Mutating a minibinder against bacterial NADH-quinone oxidoreductase subunit E

The target is bacterial NADH-quinone oxidoreductase subunit E: MNNQSTSADTGLEEFTQEQIAQVEAVISRYVNKPGSLIPVLEHVQEILGYLPMPVQRLIAERLNLPPAQVYGVVTFYSFFTMVPRGRHTLRVCLGTACYVRGSQKLLDKLQERLGIEPGGCTPDRRFSLETVRCLGACGLAPVVMVDGDTHGQMKTSSLDSVLEHYP

The starting binder is: GSEEEIKKAIEKVEELLKSEKDKKIVEAVKEFIKAVEEGKEDYLAIAEEVKELIEGNYVLLEHFAELVYLIKNN

Co-folded model of the target and the binder:
Amino acid sequence: MNNQSTSADTGLEEFTQEQIAQVEAVISRYVNKPGSLIPVLEHVQEILGYLPMPVQRLIAERLNLPPAQVYGVVTFYSFFTMVPRGRHTLRVCLGTACYVRGSQKLLDKLQERLGIEPGGCTPDRRFSLETVRCLGACGLAPVVMVDGDTHGQMKTSSLDSVLEHYP
Amino acid sequence: GSEEEIKKAIEKVEELLKSEKDKKIVEAVKEFIKAVEEGKEDYLAIAEEVKELIEGNYVLLEHFAELVYLIKNN
């Protein structure tokens, strides 16, 4: 008896039935076409936002491809991600001016506060954390950016009050 | 075994190279395979060069990516 028809315990529970139906439709357009894996991954990532292992297994099964091929492609290209995207993206500038003024302490505090490393996403999907090398805006160092908002002259004591503006 | 999977992946990539017209791509992929077969540690750097060269040939790229993954994980 094949239990693959149930969505419970498949790792796909976080996605809506409409999302899964869109993914299946995309995959069916490419079945039996050579070179289909990359286009399928691009479309599925557009629909779902990221490519976790359960989604990769679904794609491998539907396209009749080795799981190693799917995972190999996903990890080979930086465009693809296996990490969900948070509702807000925190960017800590580690450029020279910001580093001298203590941006590492800001980053350390954010990692402690959020429980994630750079490149990660909080479990509630509220924040993604990234580091950047700042080009140009060093007069405001140290800088933390949230989405499109620039927060200059940041102190670790101000982090919680800034984060409260981003639900 | 994994050695057999790697052999099959190399054979598939080599088969796809027969129809590849870009000599730079053919030479880079062959250099990668030679480095792997000789046990050289710099094959990952060569793999990055190959990745930049074979954009647009999705069939070759998908099989090359699988090969790289299999080698990294023995």
């Amino acid at each position: 008896m094949n239990n693959q028809s149930t969505s419970a315990d498949t790792g796909l529970e976080e996605f809506t039935q409409e999302q899964i139906a869109q993914v299946e439709a995309v995959i069916s357009r490419y079945v039996n076409k050579p070179g289909s894996l990359i286009p399928v991954l691009e479309h599925v990532q557009e629909i779902l936002g990221y490519l976790p292992m359960p989604v990769q297994r679904l794609i491998a099964e539907r396209l009749n491809l080795p799981p190693a091929q799917v995972y190999g492609v996903v990890t080979f290209y930086s465009f693809f991600t296996m990490v969900p995207r948070g509702r807000h993206t925190l960017r800590v500038c580690l450029g020279t001016a910001c580093y001298v003024r203590g941006s590492q302490k800001l980053l350390d505090k954010l990692q402690e506060r959020l429980g994630i490393e750079p490149g990660g996403c909080t479990p509630d999907r509220r924040f993604s954390l990234e580091t950047v090398r700042c080009l140009g805006a060093c007069g405001l160092a140290p800088v933390v950016m949230v989405d499109g908002d620039t927060h200059g002259q940041m102190k670790t004591s101000s982090l919680d009050s800034v984060l409260e503006h981003y639900p | 075994g994994s050695e057999e999977e790697i052999k099959k992946a190399i054979e598939k990539v080599e088969e796809l190279l027969k129809s590849e017209k870009d000599k730079k791509i053919v030479e880079a992929v062959k250099e990668f395979i030679k480095a792997v077969e000789e046990g050289k540690e710099d094959y990952l750097a060569i793999a990055e060069e190959v990745k930049e060269l074979i954009e647009g040939n999705y069939v070759l790229l998908e099989h090359f990516a699988e090969l790289v993954y299999l080698i990294k994980n023995n």

All structures and binding effects here are a model's best guesses, and none has been measured.

The first candidate changes the binder's E to H at position 62, in helix 4. Predicted affinity falls. E62 lies against target G35, L37, I38 and V73 and hydrogen bonds to the backbone of L37 and I38. The mutant cannot be placed reliably, but histidine is probably a poor substitute for a carboxylate that accepts bonds from backbone amides.

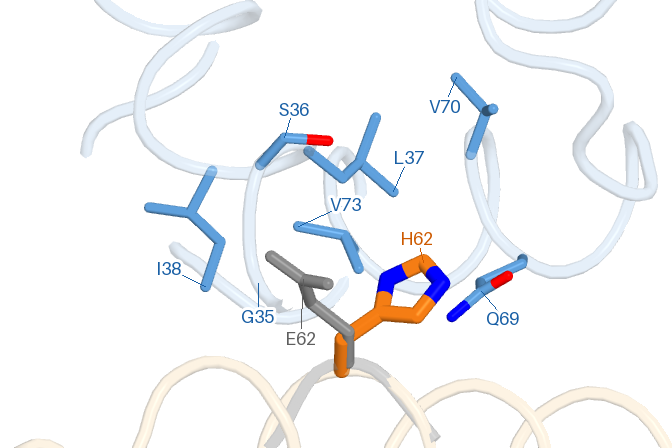
E to H at position 62, overlaid on the starting pose, with the old side chain gray, the new one orange and target residues including G35, L37 and I38 blue. The close-ups each come from a single predicted structure, whose polar contacts are dashed; only those that persist from model to model count as bonds in the text.

With E to M at position 62, the binder is predicted to bind more weakly. No trustworthy pose emerges. Methionine could suit the nonpolar target residues L37, I38 and V73, but presumably cannot replace glutamate's hydrogen bonds.

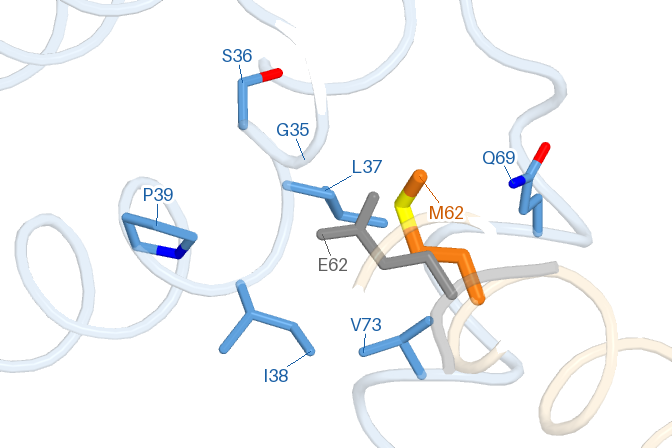
E to M at position 62, beside target L37, I38 and V73.

Next comes A to G at position 65, also in helix 4, and predicted affinity drops. The alanine rests on target V73 and F76, while the mutant's placement is uncertain. Removing the methyl group may cost both packing and helix stability.

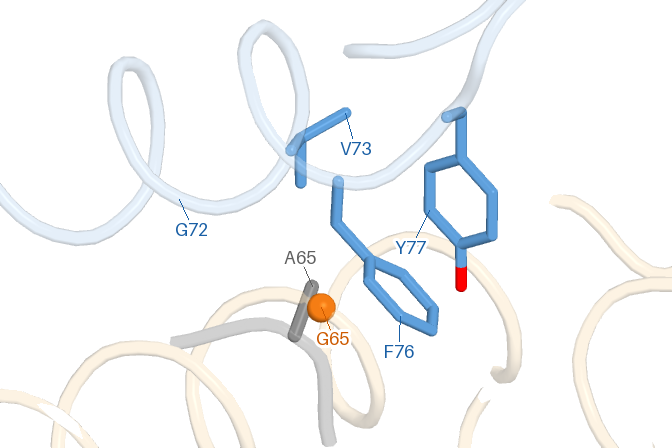
A to G at position 65, with target G72, V73, F76 and Y77.

A candidate pairing L to N at position 61 with A to Y at position 65 is predicted to bind more weakly. Binder L61 normally meets target I38, F76 and Y77, next to the patch under A65. Asparagine may be too polar there, or tyrosine too large, but the pose is unresolved and neither mutation is tested alone.

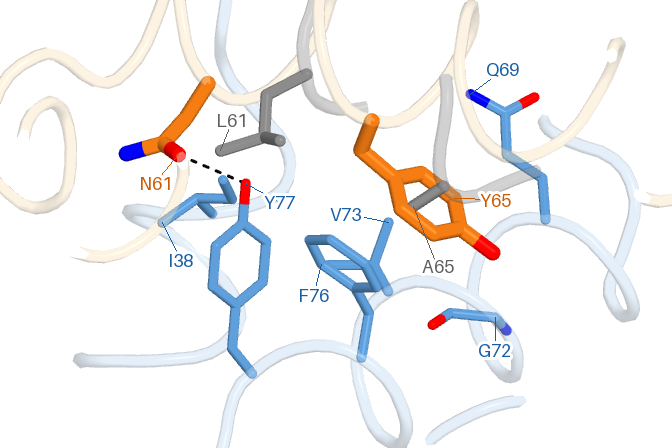
L to N at position 61 and A to Y at position 65, near target I38, V73, F76 and Y77.

Changing E to L at position 62 lowers predicted affinity, and the starting design remains the current lead. Again there is no dependable pose. Like histidine and methionine, leucine lacks the carboxylate, which suggests that the target backbone at L37 and I38 needs more than packing.

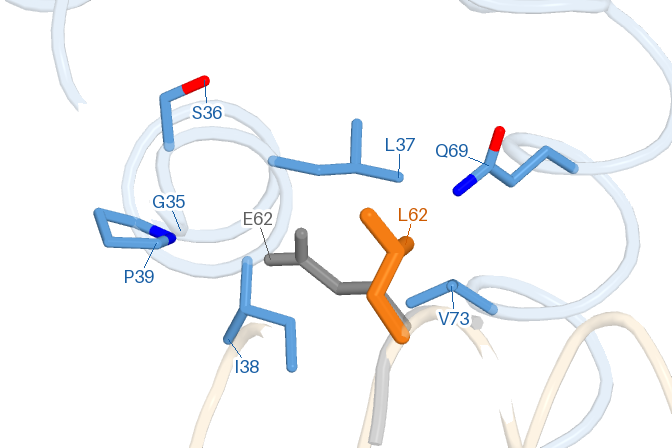
E to L at position 62, with target G35, L37, I38 and V73.

The next mutation is Y to H at position 58, in helix 4. Predicted affinity rises sharply, making this the current lead. Tyrosine covers target G35, I38 and P39, and histidine keeps G35 and I38. Further along, binder H63 and E66 gain hydrogen bonds to target Q69. The smaller ring may let the helix settle into a better position.

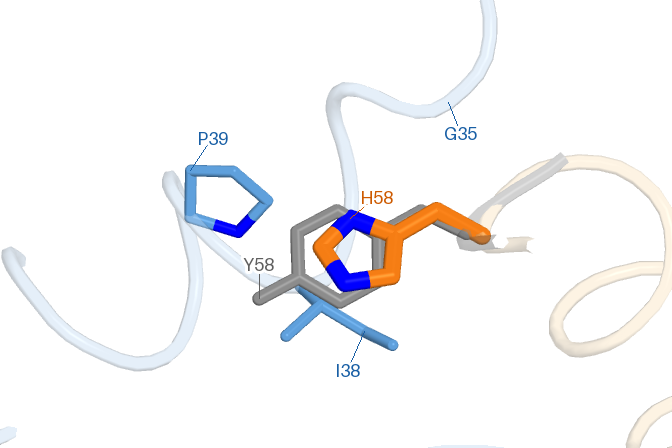
Y to H at position 58, against target G35, I38 and P39.

On this lead, A to G at position 65 is predicted to bind much more weakly. Alanine's packing against target G72, V73 and F76 gives way to a hydrogen bond from the glycine backbone to target Y77. The backbone of binder L61 also bonds to Y77, and binder A47 and V68 reach target F76. However, binder E62 loses its bond to the target I38 backbone and its contact with Q69 and V73. These losses apparently outweigh the gains.

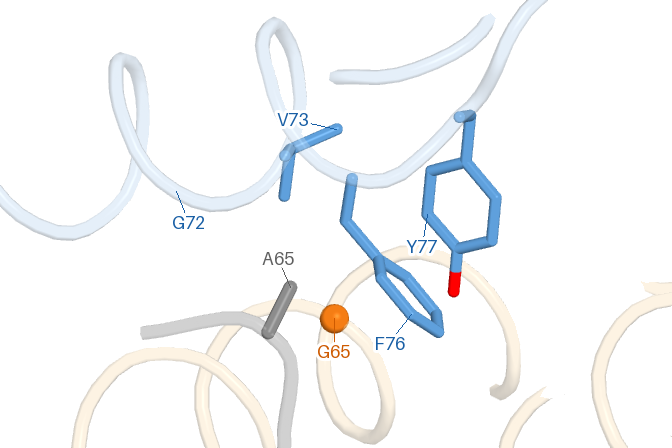
A to G at position 65, facing target G72, V73, F76 and Y77.

Another candidate combines L to M at position 61 with A to G at position 65. It is predicted to bind more tightly, and both mutations enter the current lead. M61 keeps leucine's contacts with target I38 and Y77, and its backbone bonds to Y77, while G65 only grazes the target. Binder A47, V68 and E62 gain and lose the same contacts as with glycine alone. Methionine is the sole difference from the previous candidate, so it makes the difference alongside G65. Its flexibility may suit the rearranged interface, though the contacts do not show why.

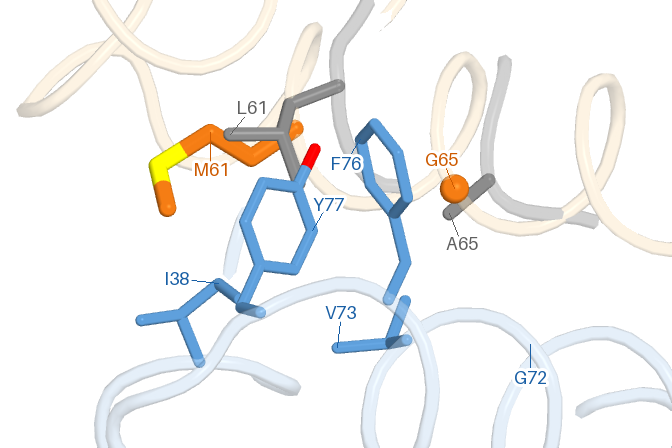
L to M at position 61 and A to G at position 65, with target I38, V73, F76 and Y77.

With M to G at position 61 and E to K at position 62, predicted affinity falls steeply. In the lead, M61 touches target I38 and Y77, while E62 sits against target G35 and L37 and bonds to the G35 backbone. The mutant has no reliable placement. Either the lost nonpolar side chain or the reversed charge could be responsible.

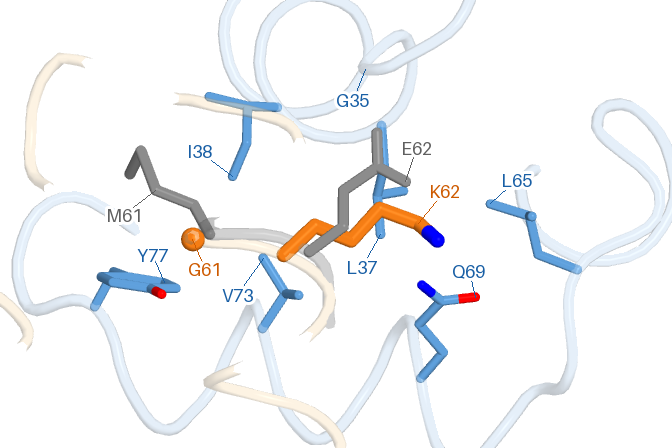
M to G at position 61 and E to K at position 62, overlaid on the earlier pose near target G35, L37, I38 and Y77.

The candidate with F to L at position 64, in helix 4, is predicted to bind more weakly. Both side chains touch target F76, so the contacts alone do not explain the result. An aromatic ring may offer F76 a broader surface than leucine does.

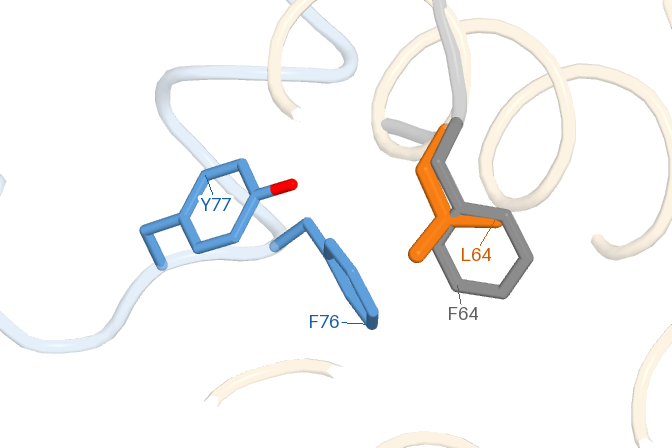
F to L at position 64, beside target F76 and Y77.

Mutating E to Q at position 66, in helix 4, leaves predicted affinity about level, and the change is not kept. Either residue lies against target Q69, although binder Y69 loses touch with target A68. The negative charge here seems to matter little.

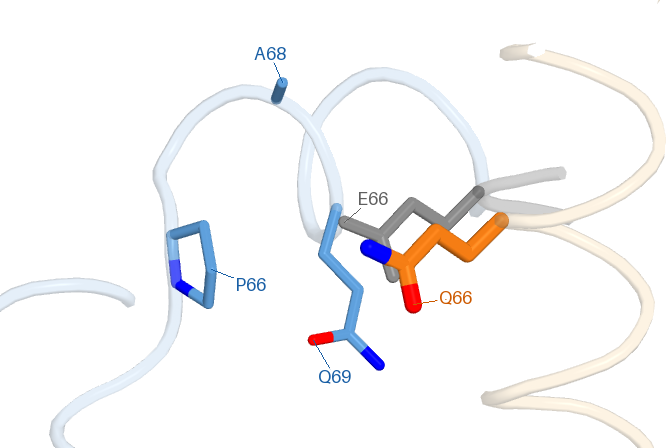
E to Q at position 66, with target P66, A68 and Q69.

For M to F at position 61, the prediction is much weaker binding. Methionine fits against target I38 and Y77, whereas the mutant yields no convincing complex. A rigid ring may crowd this site, so being nonpolar appears not to be enough.

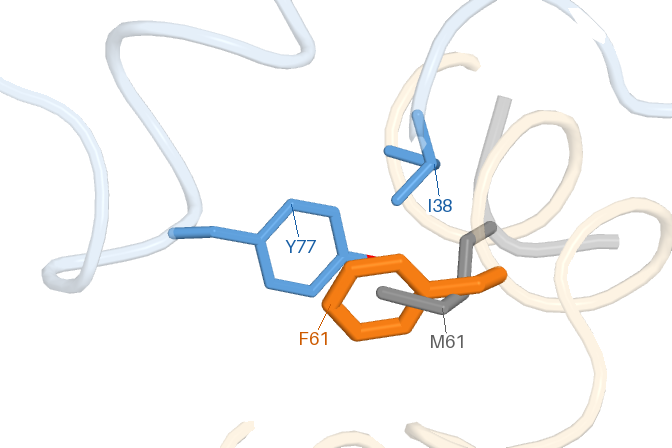
M to F at position 61, near target I38 and Y77.

Next is E to Y at position 66. Predicted affinity rises, and the candidate becomes the current lead. Tyrosine retains the contact with target Q69 and extends to target A68, and the backbone of binder E62 gains a hydrogen bond to Q69. Since removing the charge with glutamine makes little difference, the ring's added surface is the likelier explanation.

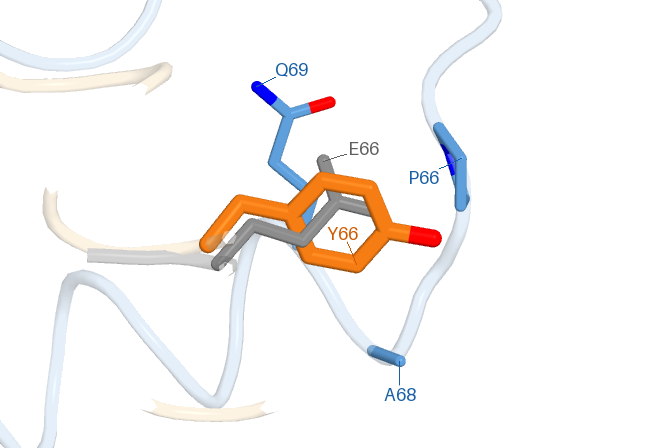
E to Y at position 66, with target P66, A68 and Q69.

With H to M at position 58, predicted affinity is essentially unchanged, so histidine stays. Both residues cover target G35, I38 and P39. This site may care more about a side chain smaller than tyrosine than about histidine's particular chemistry.

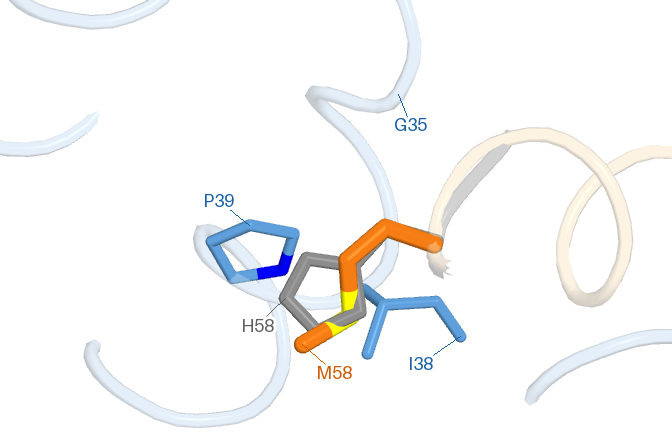
H to M at position 58, against target G35, I38 and P39.

In helix 3, K to M at position 51 lowers predicted affinity. Methionine preserves the packing against target F76 and Y77 but loses lysine's hydrogen bond to the F76 backbone. Because the side chains are similar in shape, the charged amine is probably what matters.

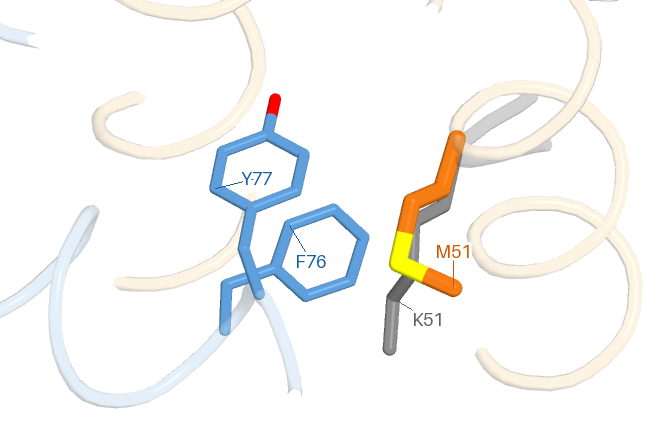
K to M at position 51, beside target F76 and Y77.

A candidate carrying K to L at position 51 and V to I at position 68 is predicted to bind far more weakly. Both original residues touch target F76, V68 from helix 4, and the mutant's pose is uncertain. Leucine cannot supply lysine's hydrogen bond, and isoleucine might crowd F76, but their effects cannot be separated.

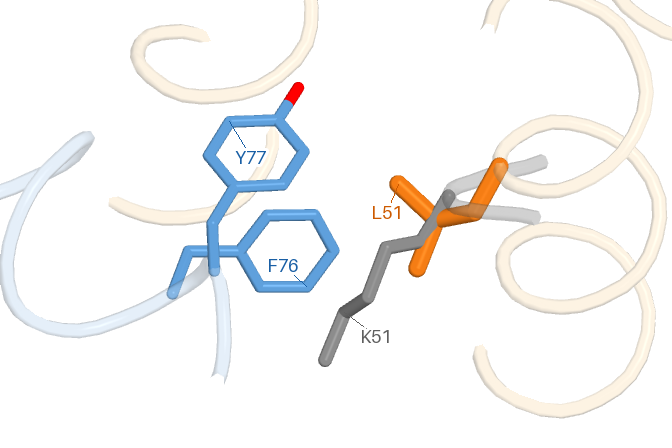
K to L at position 51, with target F76 and Y77.

The best design carries Y to H at position 58, L to M at position 61, A to G at position 65 and E to Y at position 66. It has a confidently modelled interface and is predicted to bind much more tightly than the start.

Its sequence is: GSEEEIKKAIEKVEELLKSEKDKKIVEAVKEFIKAVEEGKEDYLAIAEEVKELIEGNHVLMEHFGYLVYLIKNN

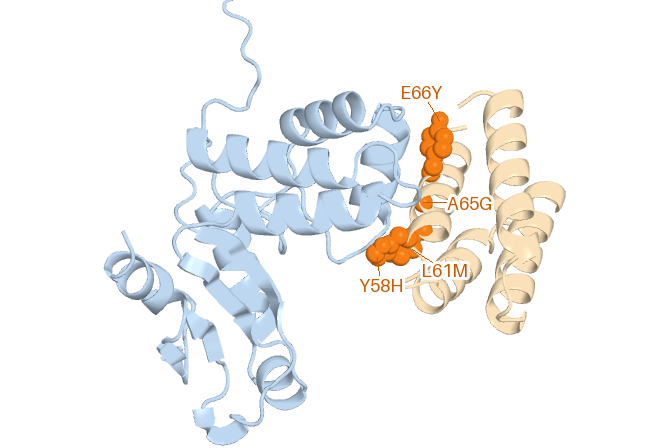
The final complex, with the target pale blue, the binder pale orange and side chains that differ from the start as orange spheres.

The predictions favor a binder that combines hydrogen bonds to the target backbone with snug packing around target I38, F76 and Y77. Glutamate at binder position 62 engages the target backbone around L37, and lysine at position 51 engages it at F76. Binder A47, F64 and V68 gather around target F76, with phenylalanine preferred over leucine at 64. Flexible methionine at binder position 61 reaches target I38, Y77 and F79. Position 58 favors histidine or methionine against target G35, I38 and P39, and position 66 favors tyrosine across target A68 and Q69. Binder V59, on target P34 and G35, and binder Y69, on target A68, Y71 and G72, complete the interface but are untested.

The predictions argue against replacing E62 or K51, even with side chains that could pack well, and against phenylalanine at 61. Asparagine or glycine at 61 and tyrosine at 65 are suspect, though seen only in paired mutations. Glycine at 65 is best avoided with leucine at 61, and appears in an improved design only alongside methionine.